# Shaping an antibody against a RimM domain protein

A phenylalanine sits on one strand of our target, a RimM N-terminal domain-containing protein from the FCB group of bacteria. Its ring belongs to a patch of hydrophobic strand residues mixed with serines and charged side chains. Here we follow an antibody Fv as a script mutates it against that surface. The structures and binding effects described all come from structure prediction, and none has been measured at the bench.

Target sequence: MNKVVVRTLKGETIKGYTGDFSRSKPSFLLSSDDGSVRINQIIRLKDLKAVFFVKAFDGNFLYKKKLYFDEDSSYGKRVVVKFKDGEEFIGRVETMHSDSEYSGFFIFPLDTDSNTIRAFILNGSIESIRLYK

Starting antibody: VH: DVQLQESGPSLVKPSQTLSLTCSVTGDSISKGKWSWIRKFPGNRLEYMGYVSYDGSTYYNPSLKSRISITRDTSKNQYYLDLNSVTTEDTATYYCANDKLEYWGQGTLVTVSA VL: DIVLTQSPATLSVTPGNSVSLSCRASQSVELSVHWYQQKSHESPRLLIKYVFILASGIPSRFRGRGRGTRFRLSINSVETEDFGMYFCQQSESDPYTFGGGTKLEIK

Folding the sequences together gives this model.
Amino acid sequence: MNKVVVRTLKGETIKGYTGDFSRSKPSFLLSSDDGSVRINQIIRLKDLKAVFFVKAFDGNFLYKKKLYFDEDSSYGKRVVVKFKDGEEFIGRVETMHSDSEYSGFFIFPLDTDSNTIRAFILNGSIESIRLYK
Amino acid sequence: DVQLQESGPSLVKPSQTLSLTCSVTGDSISKGKWSWIRKFPGNRLEYMGYVSYDGSTYYNPSLKSRISITRDTSKNQYYLDLNSVTTEDTATYYCANDKLEYWGQGTLVTVSA
Amino acid sequence: DIVLTQSPATLSVTPGNSVSLSCRASQSVELSVHWYQQKSHESPRLLIKYVFILASGIPSRFRGRGRGTRFRLSINSVETEDFGMYFCQQSESDPYTFGGGTKLEIK
């Protein structure tokens, strides 16, 4: 089971666990616990900004982002994704394409100390992409 | 879903002004940028310019003295005016959103005496 | 203006085979290259944005790659509905510019 933070196109944030996420499926099951009742819900990919696979739900609020990354030979895959909501994500893209209806791709943060292990970004949430530098 | 539709005359005489309307449904032209593109005989595409949500414009320098793009947010429409046309302005004219993701059906405008 | 040069001008292919279309920019456009398909009597249809991001509803047999000045569109196992014109477009610098197109036709 993976810990995920789901961000919707409407700006909602949903935290939980998933074991059936697939980039080729239109939806996945998200399980969360509000302290007394287990809540299961079906999350449709088309409604999402991104799915963040995380180390911890609360993150590390004391952590300072790295701004520079030395000795990275993956020059052609390093990008900055600008979301339509103005947020930016800096990472490596390892997938050359995405499936049609559920179009998205995985991105891996360049900062390996980040709370995010990887993110699945839905194409519809993207304002622009540029090379990192 | 966003839809765009061009309307206007299909025939314009040389030296006159070509005037087209783009009607937008499914989105508001009060946000983003709204573009005009044309396709000449021979499959050459030319980006003509845009009007932005705040009324500011950009015009391709090749057209700068002849082109005007305006809008009416109350009608959710924007407009192309191209002055002093010649037969070289014969093309299919398209309206499109700022990322050129949604295009109108296109309208062929022939400039002929 | 940034000039986009597409090659070849025409590609003849038997359905089921794969093709690759080229787009070269006169100066760096980073990742700001987009691909369009246009069939006869239709409007341009966005296939790929920012080199490799498939637009909604576009099948995965379409694939893009490149950066800087050299870009390619690949179509694996061409289908009969794929025949038509293909254009690249850059959005790095105003004015946006288009390539001259590649016609994909049945062999």

Numbering runs sequentially along each chain rather than following an antibody scheme. The light chain makes most of the starting interface, through CDR-L1, CDR-L2 and the framework arginines R63 and R67, while the heavy chain contributes K99 from CDR-H3. Each design is built from, and compared with, the current lead, which at first is the starting antibody.

## 1. Light L31Y, Y50H and F52A

In CDR-L1, light L31 rests against target R130 and L131. In CDR-L2, light Y50 lies on target S128 and I129, and light F52 touches target V93. Swapping them for tyrosine, histidine and alanine is predicted to be severely damaging, and no reliable binding pose emerges. Lost hydrophobic packing is a plausible cause, though no single mutation can be blamed.

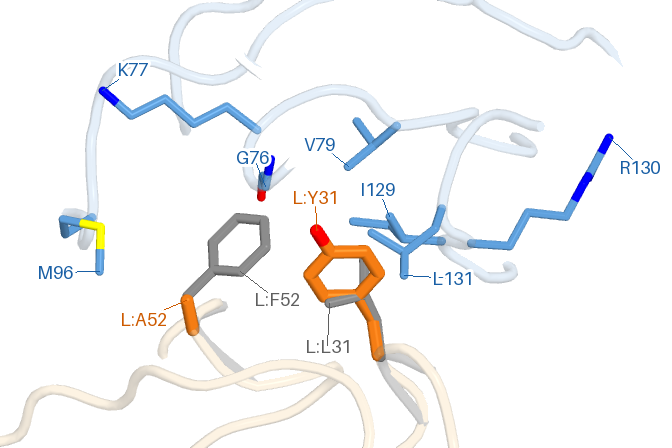
Light F52A and L31Y are overlaid on the earlier pose near target V79, I129, R130 and L131, with old side chains gray, new ones orange and target residues blue. In every panel, a dashed line is a polar contact in that particular model; some don't hold up in repeat predictions, and the text doesn't count them.

## 2. Heavy K99Y with light E30S and F52D

Heavy K99 forms a salt bridge with target E127 and a hydrogen bond to the backbone of target I126. Light E30, in CDR-L1, touches target L131, and light F52 meets target V93. The triple mutant scores far below the lead and cannot be placed with confidence. Removing a charge pair and putting an acid beside a valine could both be costly.

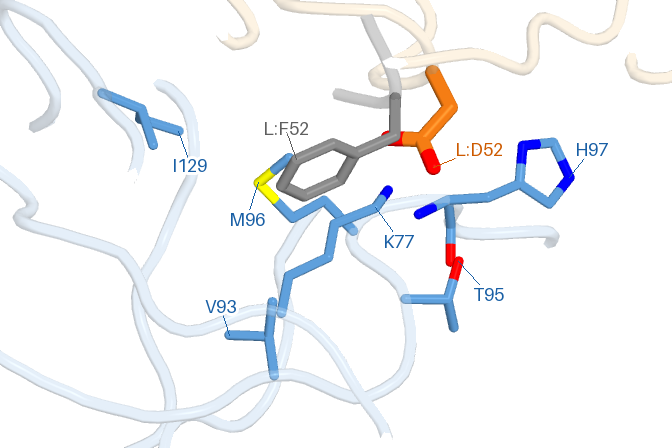
Light F52D is shown with target K77, V93, H97 and I129.

## 3. Light K49V

Light K49, a framework residue just before CDR-L2, only grazes target N123 and I126. With valine here, predicted affinity is much lower and the pose becomes uncertain. Such faint contacts do not explain so large a loss.

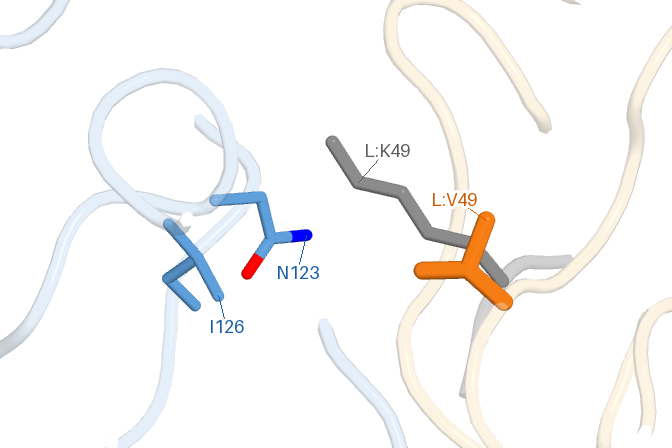
Light K49V is superimposed on the earlier pose beside target N123 and I126.

## 4. Light F52M and L54W

Both mutations fall in CDR-L2, where light F52 contacts target V93 and the backbone of light L54 hydrogen-bonds to target N123. The pair is predicted to be damaging, and leaves no dependable pose to inspect. A backbone bond needs no particular side chain, so the lost ring at 52 or the added bulk at 54 may be responsible.

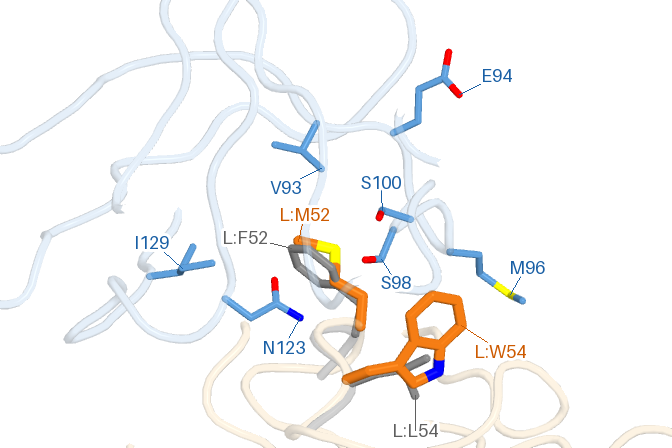
Light L54W and F52M appear with target V93, M96, S98 and N123.

## 5. Light E30P

Proline replaces light E30, which leans on target L131. The mutation is predicted to be tolerated, scoring about level with the lead, and is not carried forward. Proline keeps the same contact, which suggests that the glutamate's charge adds little.

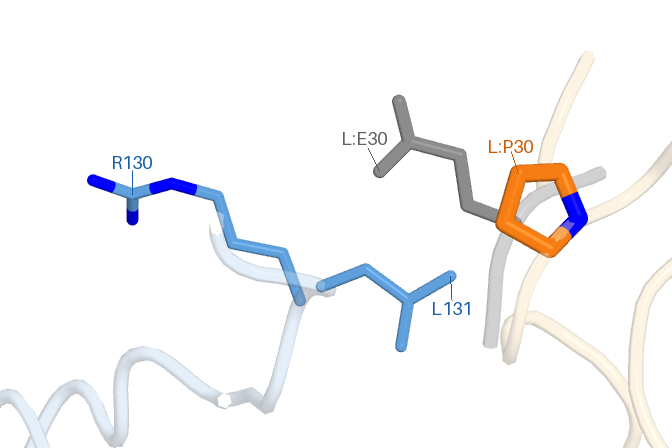
Light E30P is drawn next to target R130 and L131.

## 6. Light F52I

The ring of light F52, which sits against target V93, gives way to a branched aliphatic side chain. This design scores below the lead. The isoleucine contacts target M96 instead of V93, so hydrophobicity alone seems insufficient: the reach and flat shape of a ring probably matter.

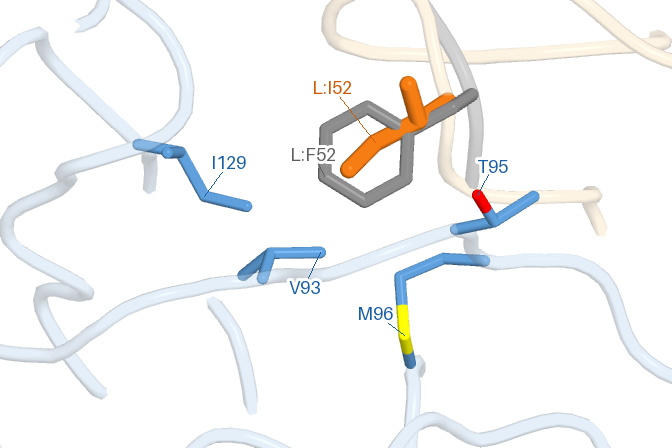
Light F52I is shown among target V93, T95, M96 and I129.

## 7. Light I53V

Light I53, in CDR-L2, nestles among target F105, N123, I126 and I129, and valine shortens it by one carbon. The mutation is predicted to be advantageous, and this design becomes the current lead. Valine retains only the contacts with target N123 and I126. Fewer contacts do not readily explain a gain, but a smaller side chain may let the loop settle more comfortably.

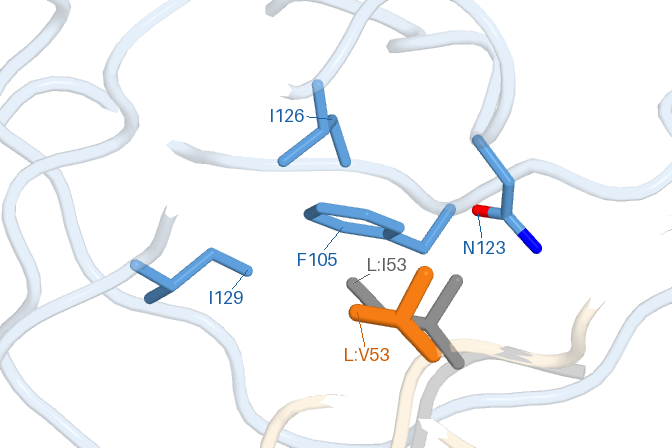
Light I53V appears with target F105, N123, I126 and I129.

## 8. Light Y50N

Asparagine replaces light Y50, whose ring covers target S128 and I129. Predicted affinity is lower than the lead's. The asparagine touches target I129 and hydrogen-bonds to its backbone, and light K49 gains a bond to the backbone of target I126. However, heavy K99 loses its salt bridge with target E127. The new bonds apparently do not repay the loss of the ring and the charge pair.

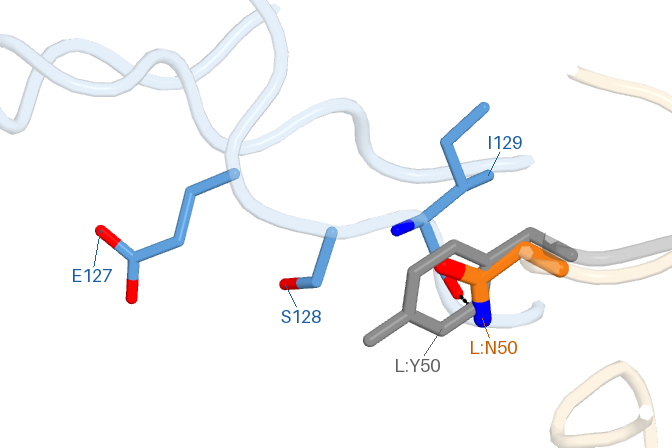
Light Y50N is drawn beside target E127, S128 and I129.

## 9. Light Y50E

The same tyrosine, lying over target S128 and I129, now becomes glutamate. The design scores far below the lead, with no trustworthy pose. Besides removing the ring, the mutation probably brings a negative charge close to target E127.

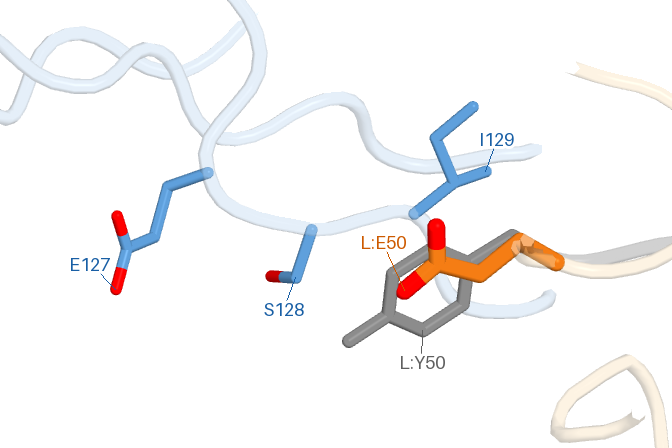
Light Y50E is shown along target E127, S128 and I129.

## 10. Light E30V

Valine takes the place of light E30 against target L131. This is predicted to be strongly damaging, and the antibody finds no clear placement. Since proline is tolerated here, lost charge is an unlikely explanation. Valine's branching close to the backbone may instead disturb the shape of CDR-L1.

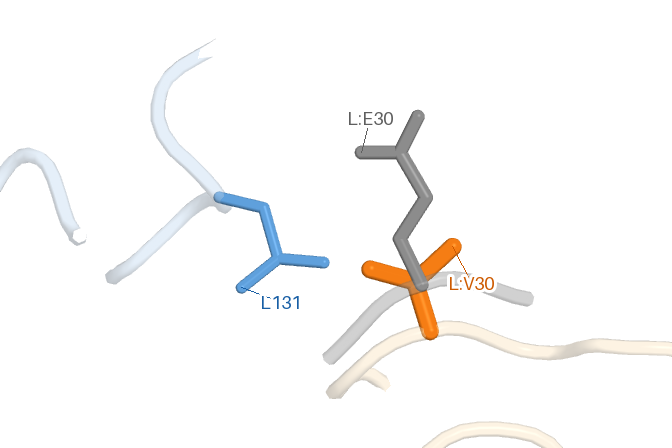
Light E30V appears beside target L131.

## 11. Light E30D and L54R

Light E30 touches target L131, while light L54 now rests on target S98 and keeps its backbone bond to target N123. With aspartate and arginine in their places, predicted affinity is higher, and both join light V53 in the current lead.

Light D30 contacts target R130 and L131, hydrogen-bonds to the latter's backbone and forms a salt bridge with target K133. Light R54 preserves the bond to target N123 and adds hydrogen bonds to the backbone of target S98 and S100. Light R67 also gains packing against target K77 and L131. A shorter acid may position its charge better, and arginine suits a loop's exposed carbonyls, but their contributions cannot be separated.

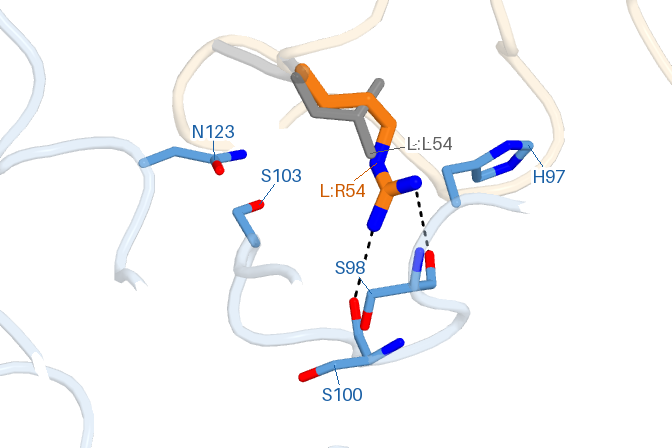
Light L54R is shown with target H97, S98, S100, S103 and N123.

## 12. Light Y50T

Light Y50, still on target S128 and I129, is changed to threonine. Predicted affinity falls sharply, and no convincing complex forms. Threonine offers a hydroxyl too, but is probably too short to cover the strand as tyrosine does.

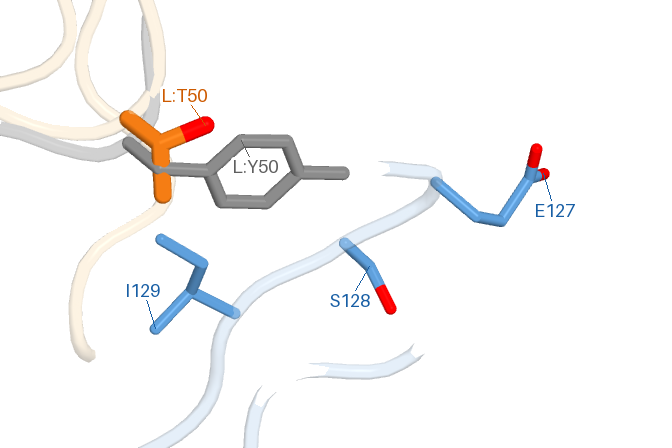
Light Y50T is drawn with target E127, S128 and I129.

## 13. Light Y50N in a new background

Asparagine again replaces the tyrosine over target S128 and I129, now with light D30 and R54 present. The design scores below the lead. Light N50 touches both target residues and bonds to the I129 backbone. Light K49 and R54 gain hydrogen bonds to target I126 and S103, respectively, and light S60 meets target D99. Yet the salt bridges from heavy K99 to target E127 and from light D30 to target K133 disappear, suggesting that the tyrosine helps align the wider interface.

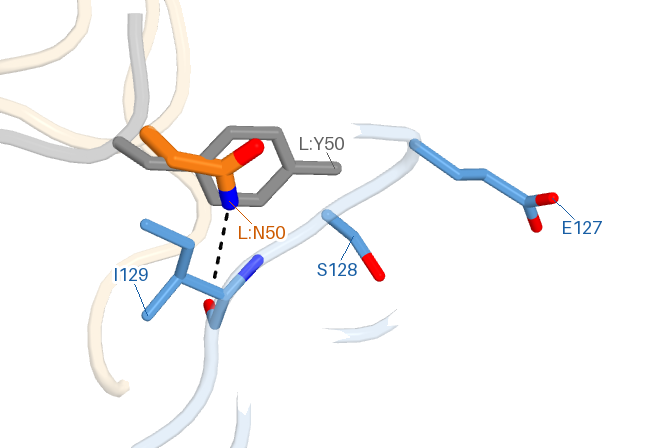
Light Y50N appears alongside target E127, S128 and I129.

## 14. Light F52W, A55M and Y96W

In the current lead, light F52 contacts target V93, F105 and I129. Light A55 in CDR-L2 and light Y96 in CDR-L3 have no consistent contact with the target. The combination scores above the lead, and all three mutations are carried forward.

Light W52 keeps the old ring's partners and extends to target K77 and H97, while light K49 gains a bond to the backbone of target I126. Light M55 and W96 still make no lasting contact. The larger ring is the likeliest source of the gain, but it is not tested alone, and the other mutations could act indirectly.

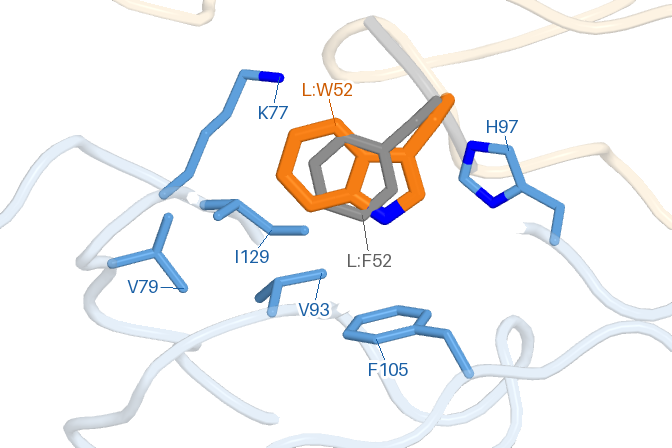
Light F52W is shown among target K77, V79, V93, H97, F105 and I129.

## 15. Heavy K99Q with light V53T

Heavy K99 pairs with target E127, and light V53 sits against target N123 and I126. Substituting glutamine and threonine is predicted to be very damaging, leaving the pose unresolved. Glutamine cannot form the salt bridge, and threonine puts a hydroxyl where a methyl group was. Either could account for the loss.

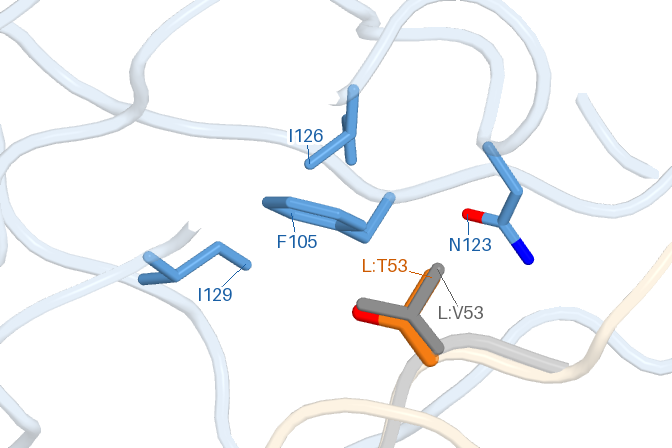
Light V53T is overlaid on the earlier pose near target F105, N123, I126 and I129.

## 16. Light W52S and R54Y

Light W52 spans target K77, V93, H97, F105 and I129, while light R54 hydrogen-bonds with target S98 and N123. With serine and tyrosine at these positions, the design scores far below the lead and has no credible pose. Serine presumably leaves the hydrophobic patch uncovered, though losing the arginine may also contribute.

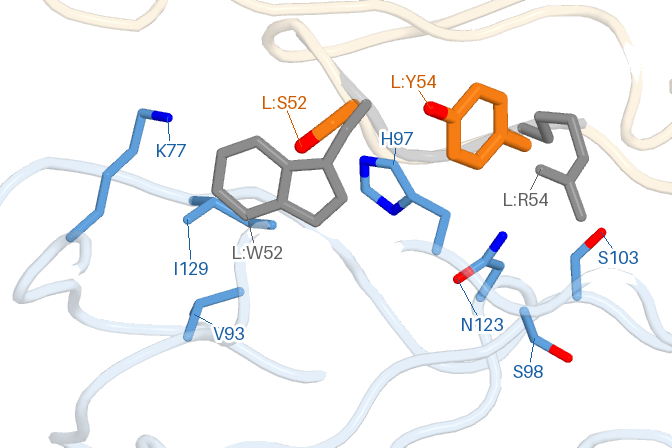
Light W52S and R54Y are superimposed on the earlier pose with target K77, V93, H97, S98, N123 and I129.

## 17. Light L31Y

Tyrosine replaces light L31, which now fits among target K77, I129, R130 and L131. Predicted affinity is much lower. The tyrosine touches target K77, V79 and L131, but not I129 or R130. Light D30 also loses its salt bridge with target K133, and light R67 its contact with target K77. The ring seems too bulky, displacing its neighbors.

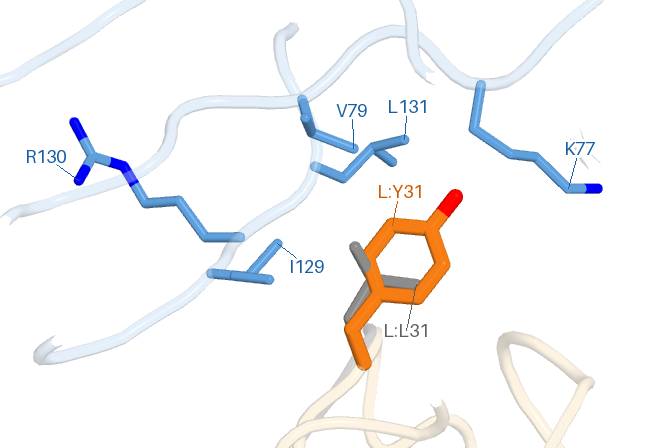
Light L31Y is drawn with target K77, V79, I129, R130 and L131.

## What the predictions favor

The best overall is design 14, which carries light E30D, F52W, I53V, L54R, A55M and Y96W with an unchanged heavy chain. It scores far above the starting antibody, and its interface is predicted with confidence.

Final sequence: VH: DVQLQESGPSLVKPSQTLSLTCSVTGDSISKGKWSWIRKFPGNRLEYMGYVSYDGSTYYNPSLKSRISITRDTSKNQYYLDLNSVTTEDTATYYCANDKLEYWGQGTLVTVSA VL: DIVLTQSPATLSVTPGNSVSLSCRASQSVDLSVHWYQQKSHESPRLLIKYVWVRMSGIPSRFRGRGRGTRFRLSINSVETEDFGMYFCQQSESDPWTFGGGTKLEIK

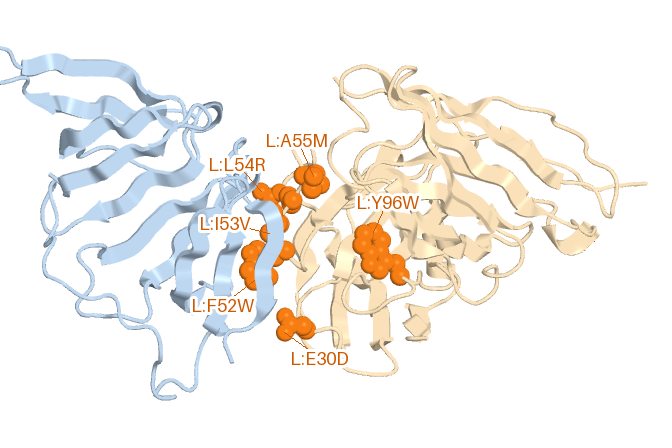
The final complex shows the target in pale blue and the antibody in pale orange, with side chains that differ from the start as orange spheres.

The predictions favor a light chain that covers the target's hydrophobic strands with side chains of well-matched size. Light 52 prefers a large aromatic over target V93, F105 and I129, with tryptophan in the best design. Light 50 prefers tyrosine to every replacement tried. Light 53 does best with a compact valine, and light 31 with leucine rather than tyrosine.

Around this core, the favored design makes polar contacts: heavy K99 with target E127, light D30 with target K133, and light R63 with target D99. Light R54 and K49 hydrogen-bond to the target backbone at S98 and I126, respectively.

The predictions argue against removing the rings at light 50 and 52, putting valine at light 30 or 49, and accepting new hydrogen bonds at the cost of salt bridges. Heavy K99 also looks worth keeping, although it is only ever replaced alongside other mutations.